Researcher: The target is the sporulation lipoprotein YhcN/YlaJ from Bacillaceae.

Target sequence: MKGFISGMIVLCLLAGCQNLTGATPDVKPMQLQENAIIIQDQADEAKKIVLSMEEVVEIKGVSDNDDNIYLAPRVKHFDRFRLKEIRKTGFDSVKKRYPDATVFLSTDQKIFMELEKLEKELKNRTISEQRLKKELKKLEDMMKG

Starting minibinder sequence: NEEIESKAKFLEIEFREFIAEVREAIETGKYSLEIIAENIEMFIEDFGELLKDLLKLIRAAAQ

Here is the predicted structure of the unmutated complex.
């Protein structure tokens, strides 16, 4: 019994070391402009702005044709004690670039995963403008609570 | 079960990135050992809750 458990631990550590060295958190934001059915210029630029923050390791986001920008950064674990501050800085930076846009920025895991799903659907052209607006309204409501 | 697969993938990414952050913190000396310990404690609590959520999804799907 102990021999099998020790063997599993060693294998997990070897896989973990490889994953650790290969899993550098340099994830580029998915850029949607060339493949999207709805112009995503605002979201694509906003994602670059927020990803430039040291604390942000990954970003998901979409925009609509009504100057609404929806963003969800994934933050380094060692910075998660100050998420309110990070959200404010990201919001202010995007708002500075797009002062007339309505910016929705959340660090919530559920919002991140939903935006990831929408990004994929936009890239794959499997979502209509009407359905995108419905989904974004649902996300907006989730962000309010 | 697409929801289960998505949550499991998210957990994998979170765990992998946390371990990388701990390793970097040790190698660079950017954070004191006390701060590293505090972040490990936070991660254990947060990741444990995510695992409990995944467990609930798996049990519900097994019904």

Modeller: All the structures and changes in binding we discuss are predictions, not measurements.

Researcher: The first mutation is E17W. Glu17, in the binder's first helix, forms a salt bridge with target Arg74. Does E17W improve predicted binding, or is it a liability?

Modeller: It's predicted to be a serious liability, and the mutant has no reliable placement on the target. Tryptophan is bulky and uncharged, so it probably fits poorly while leaving Arg74 short of an acidic partner. The starting design remains the current lead.

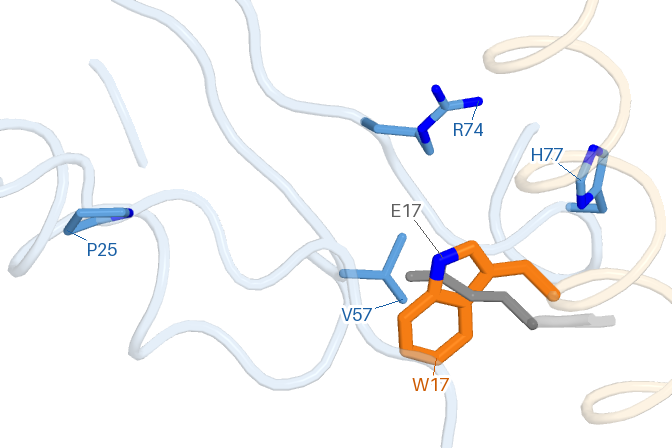
E17W, with the old side chain in gray, the new one in orange, and target Pro25, Val57, Arg74 and His77 in blue. Each close-up shows one of several predicted models, with close polar atoms joined by dashes; some don't hold up in repeat predictions, and the text doesn't count them.

Researcher: One turn along, binder Glu21 lies against target Lys76, His77 and Phe78, and hydrogen bonds to the backbone of His77 and Phe78. How does E21Y stack up against the current lead?

Modeller: Far behind it on predicted binding, with no well-defined complex. A carboxylate is a good acceptor for backbone NH groups, and tyrosine's large ring likely cannot put an oxygen in the same place.

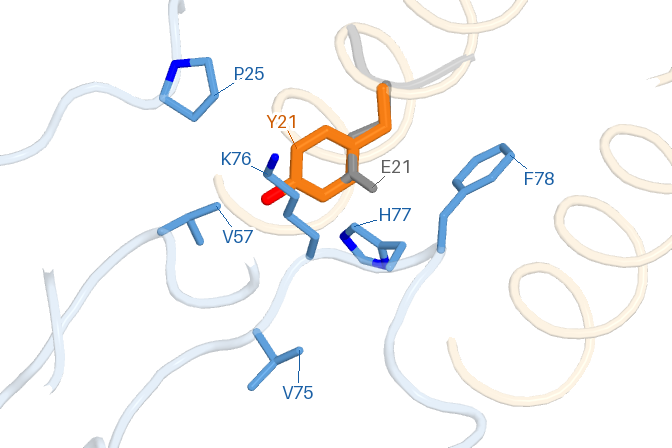
E21Y beside target Val75, Lys76, His77 and Phe78.

Researcher: Leu50, in the binder's second helix, only grazes target Gln109. How would you characterise the impact of L50V on the bound state?

Modeller: The modelled bound state is destabilised. Val50 makes no lasting contact with the target, and binder Phe10 loses its contact with target Arg74. Valine is shorter and less suited to a helix than leucine, which may disturb nearby packing.

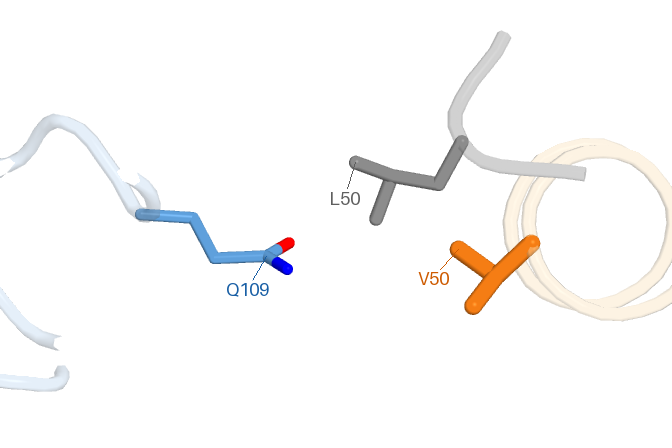
L50V with target Gln109.

Researcher: Tyr31, in the binder's loop, rests against target Phe78. True or false: the Y31N mutant should bind less tightly than the current lead.

Modeller: True, it's predicted to bind much less tightly, and its position on the target becomes uncertain. Small, polar asparagine is probably a poor substitute for an aromatic ring in covering the hydrophobic Phe78.

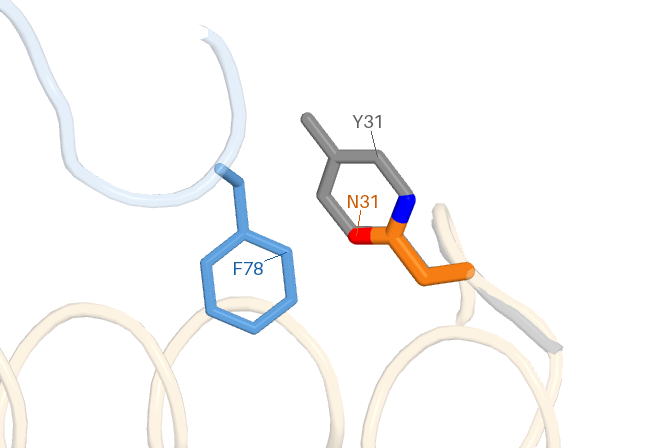
Y31N with target Phe78.

Researcher: Ile35, in the binder's second helix, has no consistent contact with the target. Should I35E bind worse than the current lead?

Modeller: Yes, it's expected to bind worse. Glu35 also stays clear of the target, while binder Phe18 gains a contact with target Phe78. The contacts don't explain the decline.

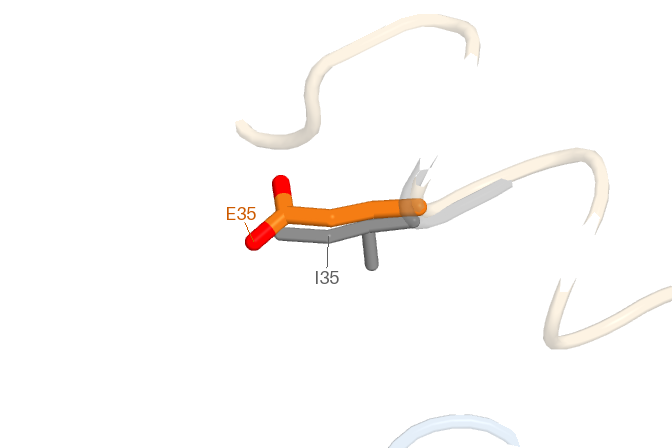
I35E, with no target residue near enough to be drawn.

Researcher: Further along that helix, binder Phe43 sits against target His77. Does the F43T mutant hold on to the target more tightly?

Modeller: Seemingly not; its predicted grip loosens greatly, and no convincing bound arrangement emerges. Threonine probably lacks the reach and broad surface needed to lie against the histidine ring, and it may also weaken the helix.

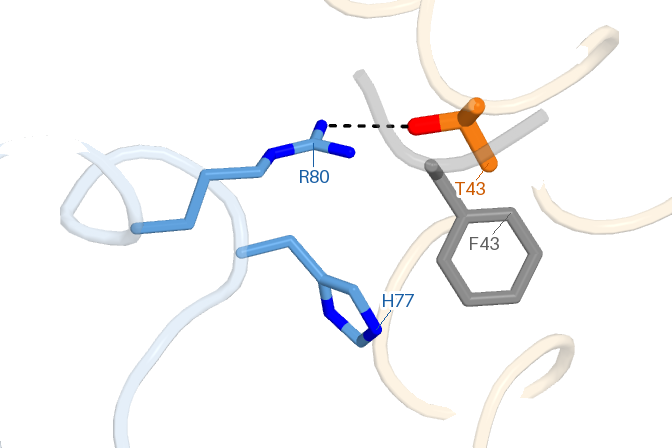
F43T near target His77 and Arg80.

Researcher: Back to binder Glu21, which touches target Lys76, His77 and Phe78 and bonds to the backbone there. Does E21I improve binding, or is it a liability?

Modeller: It's a major liability in the prediction, leaving no dependable pose. Isoleucine offers hydrophobic surface, but its side chain accepts no hydrogen bonds, which suggests that packing alone is not enough here.

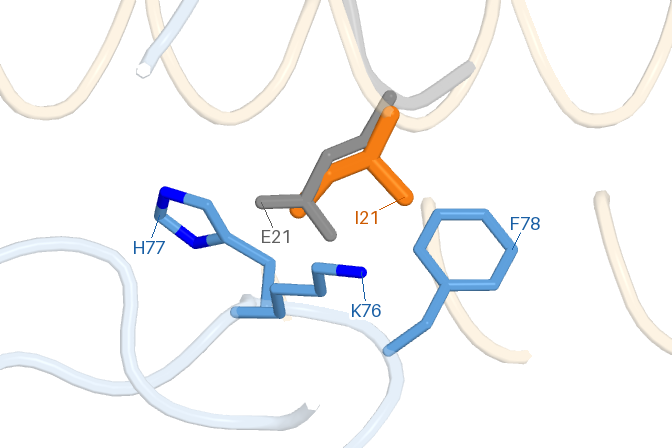
E21I beside target Lys76, His77 and Phe78.

Researcher: E17D changes the binder's Glu17, the salt-bridge partner of target Arg74. How does this mutant compare with the current lead?

Modeller: It's far ahead on predicted binding and becomes the current lead, so later mutants carry Asp17. The salt bridge to Arg74 is retained. Aspartate presents the same charge on a side chain one carbon shorter, which may suit the spacing better or give up less flexibility on binding. That is an inference, since the type of contact is unchanged.

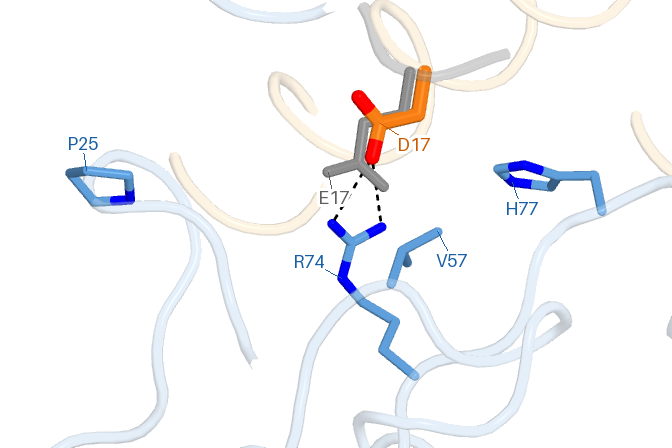
E17D among target Pro25, Val57, Arg74 and His77.

Researcher: Next to it in the first helix, binder Phe18 leans on target His77. What does F18N do to the bound state?

Modeller: The computed bound state is strongly destabilised, and the binder can't be placed with confidence. Asparagine likely removes a nonpolar surface that helps enclose His77, putting a group that prefers water in its place.

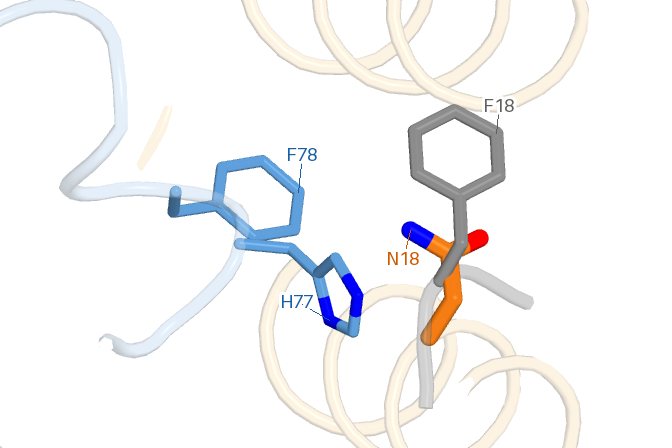
F18N with target His77 and Phe78.

Researcher: In the current lead, Glu14 of the first helix forms salt bridges with target Arg74 and Arg80, and hydrogen bonds with target His77 and Gln109. True or false: E14L should bind less tightly.

Modeller: True, predicted binding is far weaker, with no settled pose. Leucine's side chain can make none of those polar interactions, so it is probably a poor match for a site lined with arginines.

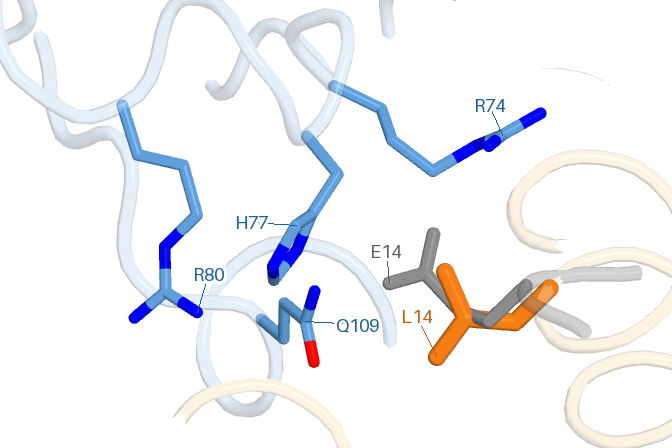
E14L among target Arg74, His77, Arg80 and Gln109.

Researcher: E14K puts lysine in place of that same arginine-paired glutamate. Should this mutant bind worse than the current lead?

Modeller: Yes, far worse in the prediction. The binder shifts, and Lys14 keeps only the hydrogen bond to target Gln109. Binder Phe18 now touches target Phe78, binder Met42 meets target Arg80, and binder Phe43 gains a backbone hydrogen bond to target His77. Meanwhile, binder Glu21 loses a hydrogen bond to His77, and binder Leu50 comes away from Gln109. As with leucine, the missing salt bridges are the likely cause, perhaps compounded by repulsion from the arginines. New contacts alone need not mean a better design.

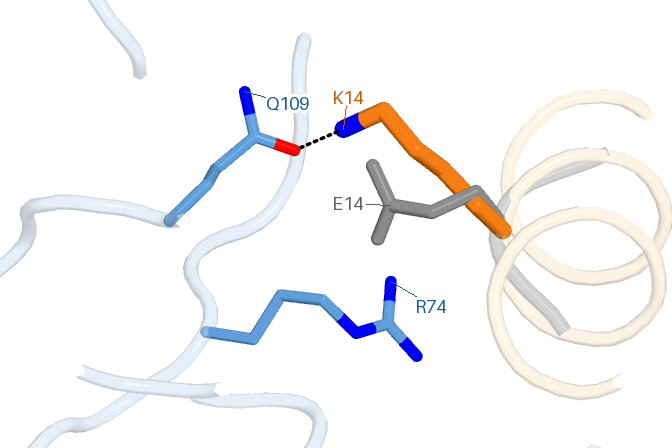
E14K with target Arg74 and Gln109.

Researcher: Binder Glu21 still lies against target Lys76, His77 and Phe78 in the current lead, with its bonds to the target backbone and a further hydrogen bond to His77. Does E21S hold on more tightly?

Modeller: Seemingly not; its modelled grip is much looser, with no clear binding position. Serine can hydrogen bond, but it is uncharged and probably too short to reach glutamate's partners.

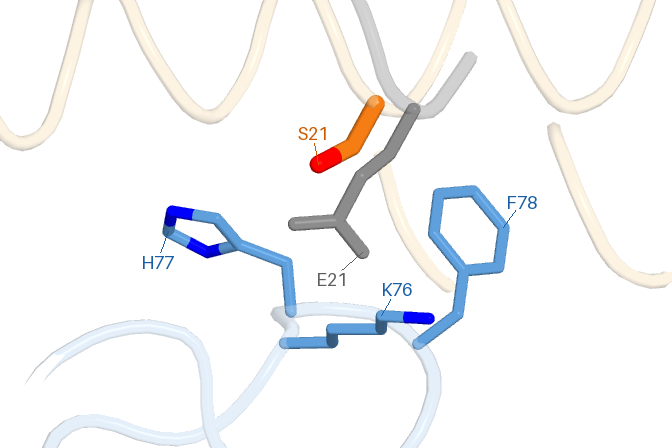
E21S beside target Lys76, His77 and Phe78.

Researcher: E21I comes up again, now alongside Asp17, replacing the glutamate that bonds to target His77 and Phe78. Is it an improvement or a liability in this setting?

Modeller: It's again a severe predicted liability, without a trustworthy complex. Whatever Asp17 contributes, it apparently cannot make up for the hydrogen bonds lost at binder position 21.

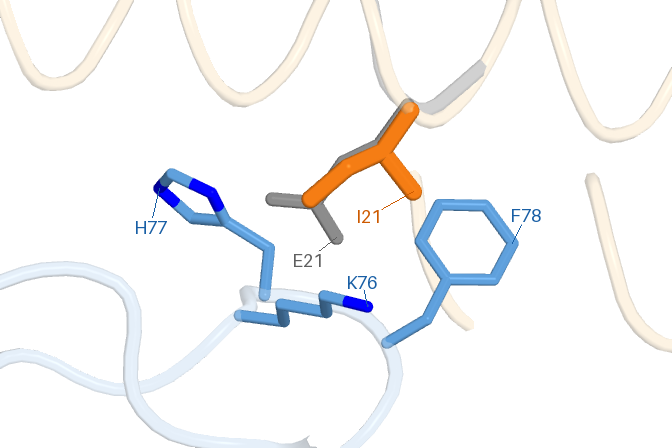
E21I with target Lys76, His77 and Phe78.

Researcher: E21K swaps that same glutamate, next to target Lys76, His77 and Phe78, for lysine. Where does it stand against the current lead?

Modeller: Far behind on computed binding, and its placement is unresolved. Lysine has length, but its charged tip donates hydrogen bonds instead of accepting them, and Lys76 may repel it. Tyrosine, isoleucine, serine and lysine all lack the carboxylate, which is the simplest explanation for their shared outcome.

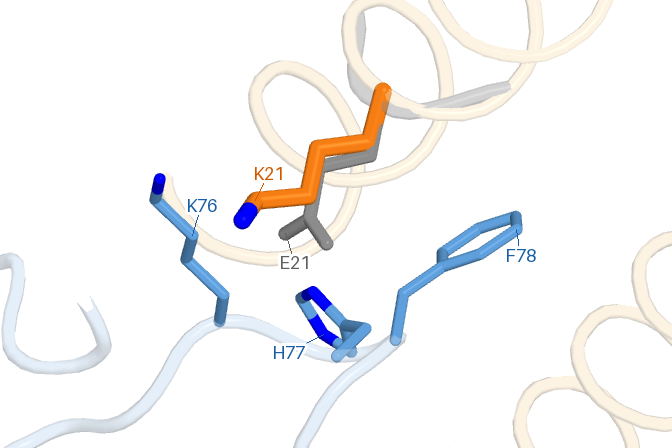
E21K beside target Lys76, His77 and Phe78.

Researcher: F18L changes the binder's Phe18, which contacts target His77. How would you describe its effect on the bound state?

Modeller: The predicted stability is essentially unaltered. Leu18 still lies against His77, and binder Glu14 gains a backbone hydrogen bond to that histidine. Taken with F18N, this suggests that the position needs hydrophobic bulk but not necessarily a ring. With no clear gain, the current lead keeps Phe18.

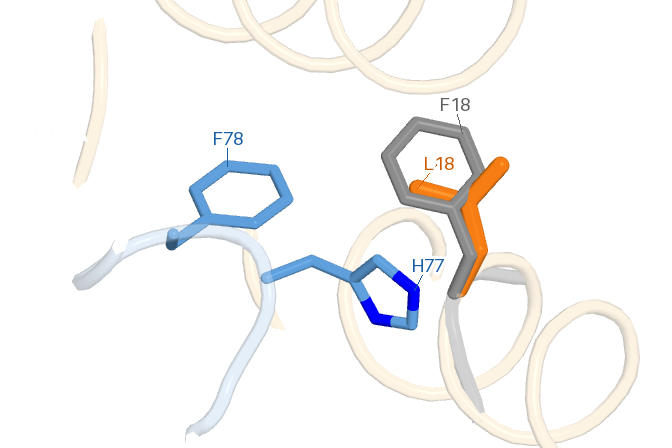
F18L with target His77 and Phe78.

Researcher: Binder Asp17 pairs with target Arg74. True or false: the D17P mutant should bind less tightly than the current lead.

Modeller: True, it's expected to bind far less tightly, and no credible pose is found. Like tryptophan at this position, proline removes the charge. It also lacks a backbone NH and may distort the helix that carries binder Glu14 and Glu21.

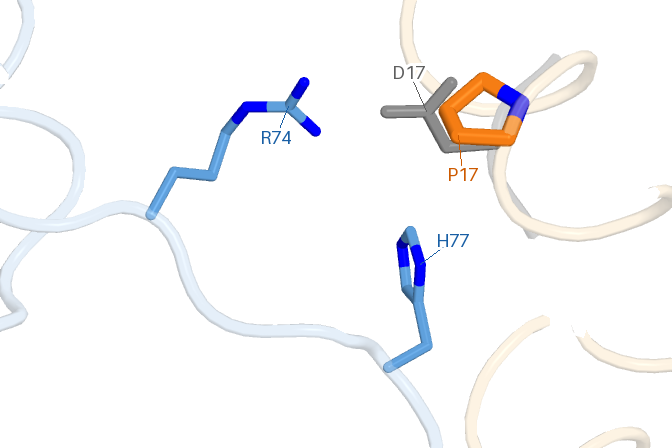
D17P near target Arg74 and His77.

Researcher: Asn39, in the binder's second helix, touches target Phe78. Would you expect N39V to bind worse than the current lead?

Modeller: No, it's predicted to bind better, and it becomes the current lead. Val39 nestles against target His77, Phe78 and Phe81. Binder Met42 also reaches Phe81, although binder Leu50 loses contact with target Gln109. A compact hydrophobic side chain probably suits this cluster of rings better than a polar amide does.

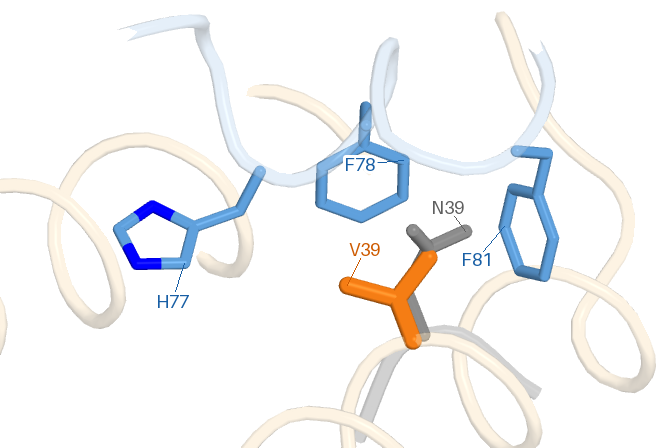
N39V among target His77, Phe78 and Phe81.

Researcher: Which design is best overall?

Modeller: The one carrying E17D and N39V. Its predicted binding is far better than that of the starting design, and its interface is modelled with confidence.

Final sequence: NEEIESKAKFLEIEFRDFIAEVREAIETGKYSLEIIAEVIEMFIEDFGELLKDLLKLIRAAAQ

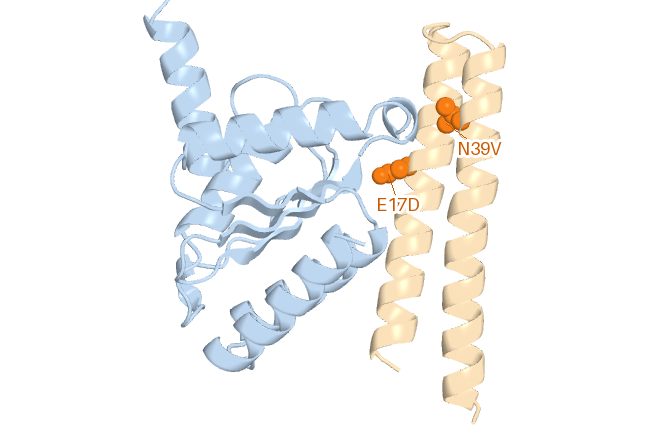
The whole final complex, with the target in pale blue, the binder in pale orange, and the E17D and N39V side chains as orange spheres.

Researcher: What does this target want from a binder?

Modeller: The predictions favor an acidic stripe along the binder's first helix. Glu14 pairs with target Arg74 and Arg80, and position 17 also pairs with Arg74, with aspartate much preferred to glutamate. Binder Glu21 bonds to the backbone of target His77 and Phe78, and none of the replacements tried comes close to it.

They also favor hydrophobic cover for the target's rings. Binder Phe18 and Phe43 flank target His77, with leucine about as good at position 18. Binder Val22, Ala25, Tyr31 and Ile36 gather around target Phe78, while Val39 touches both rings and joins binder Glu38 and Met42 against target Phe81. Binder Phe10 lies on target Arg74, Gln109, Phe112 and Met113, though no mutant tests it directly.

The predictions argue against removing or reversing those negative charges, putting proline at binder position 17, or trading the aromatic residues at 18, 31 and 43 for small polar ones. Positions with little or no target contact deserve care too, since both I35E and L50V weaken predicted binding.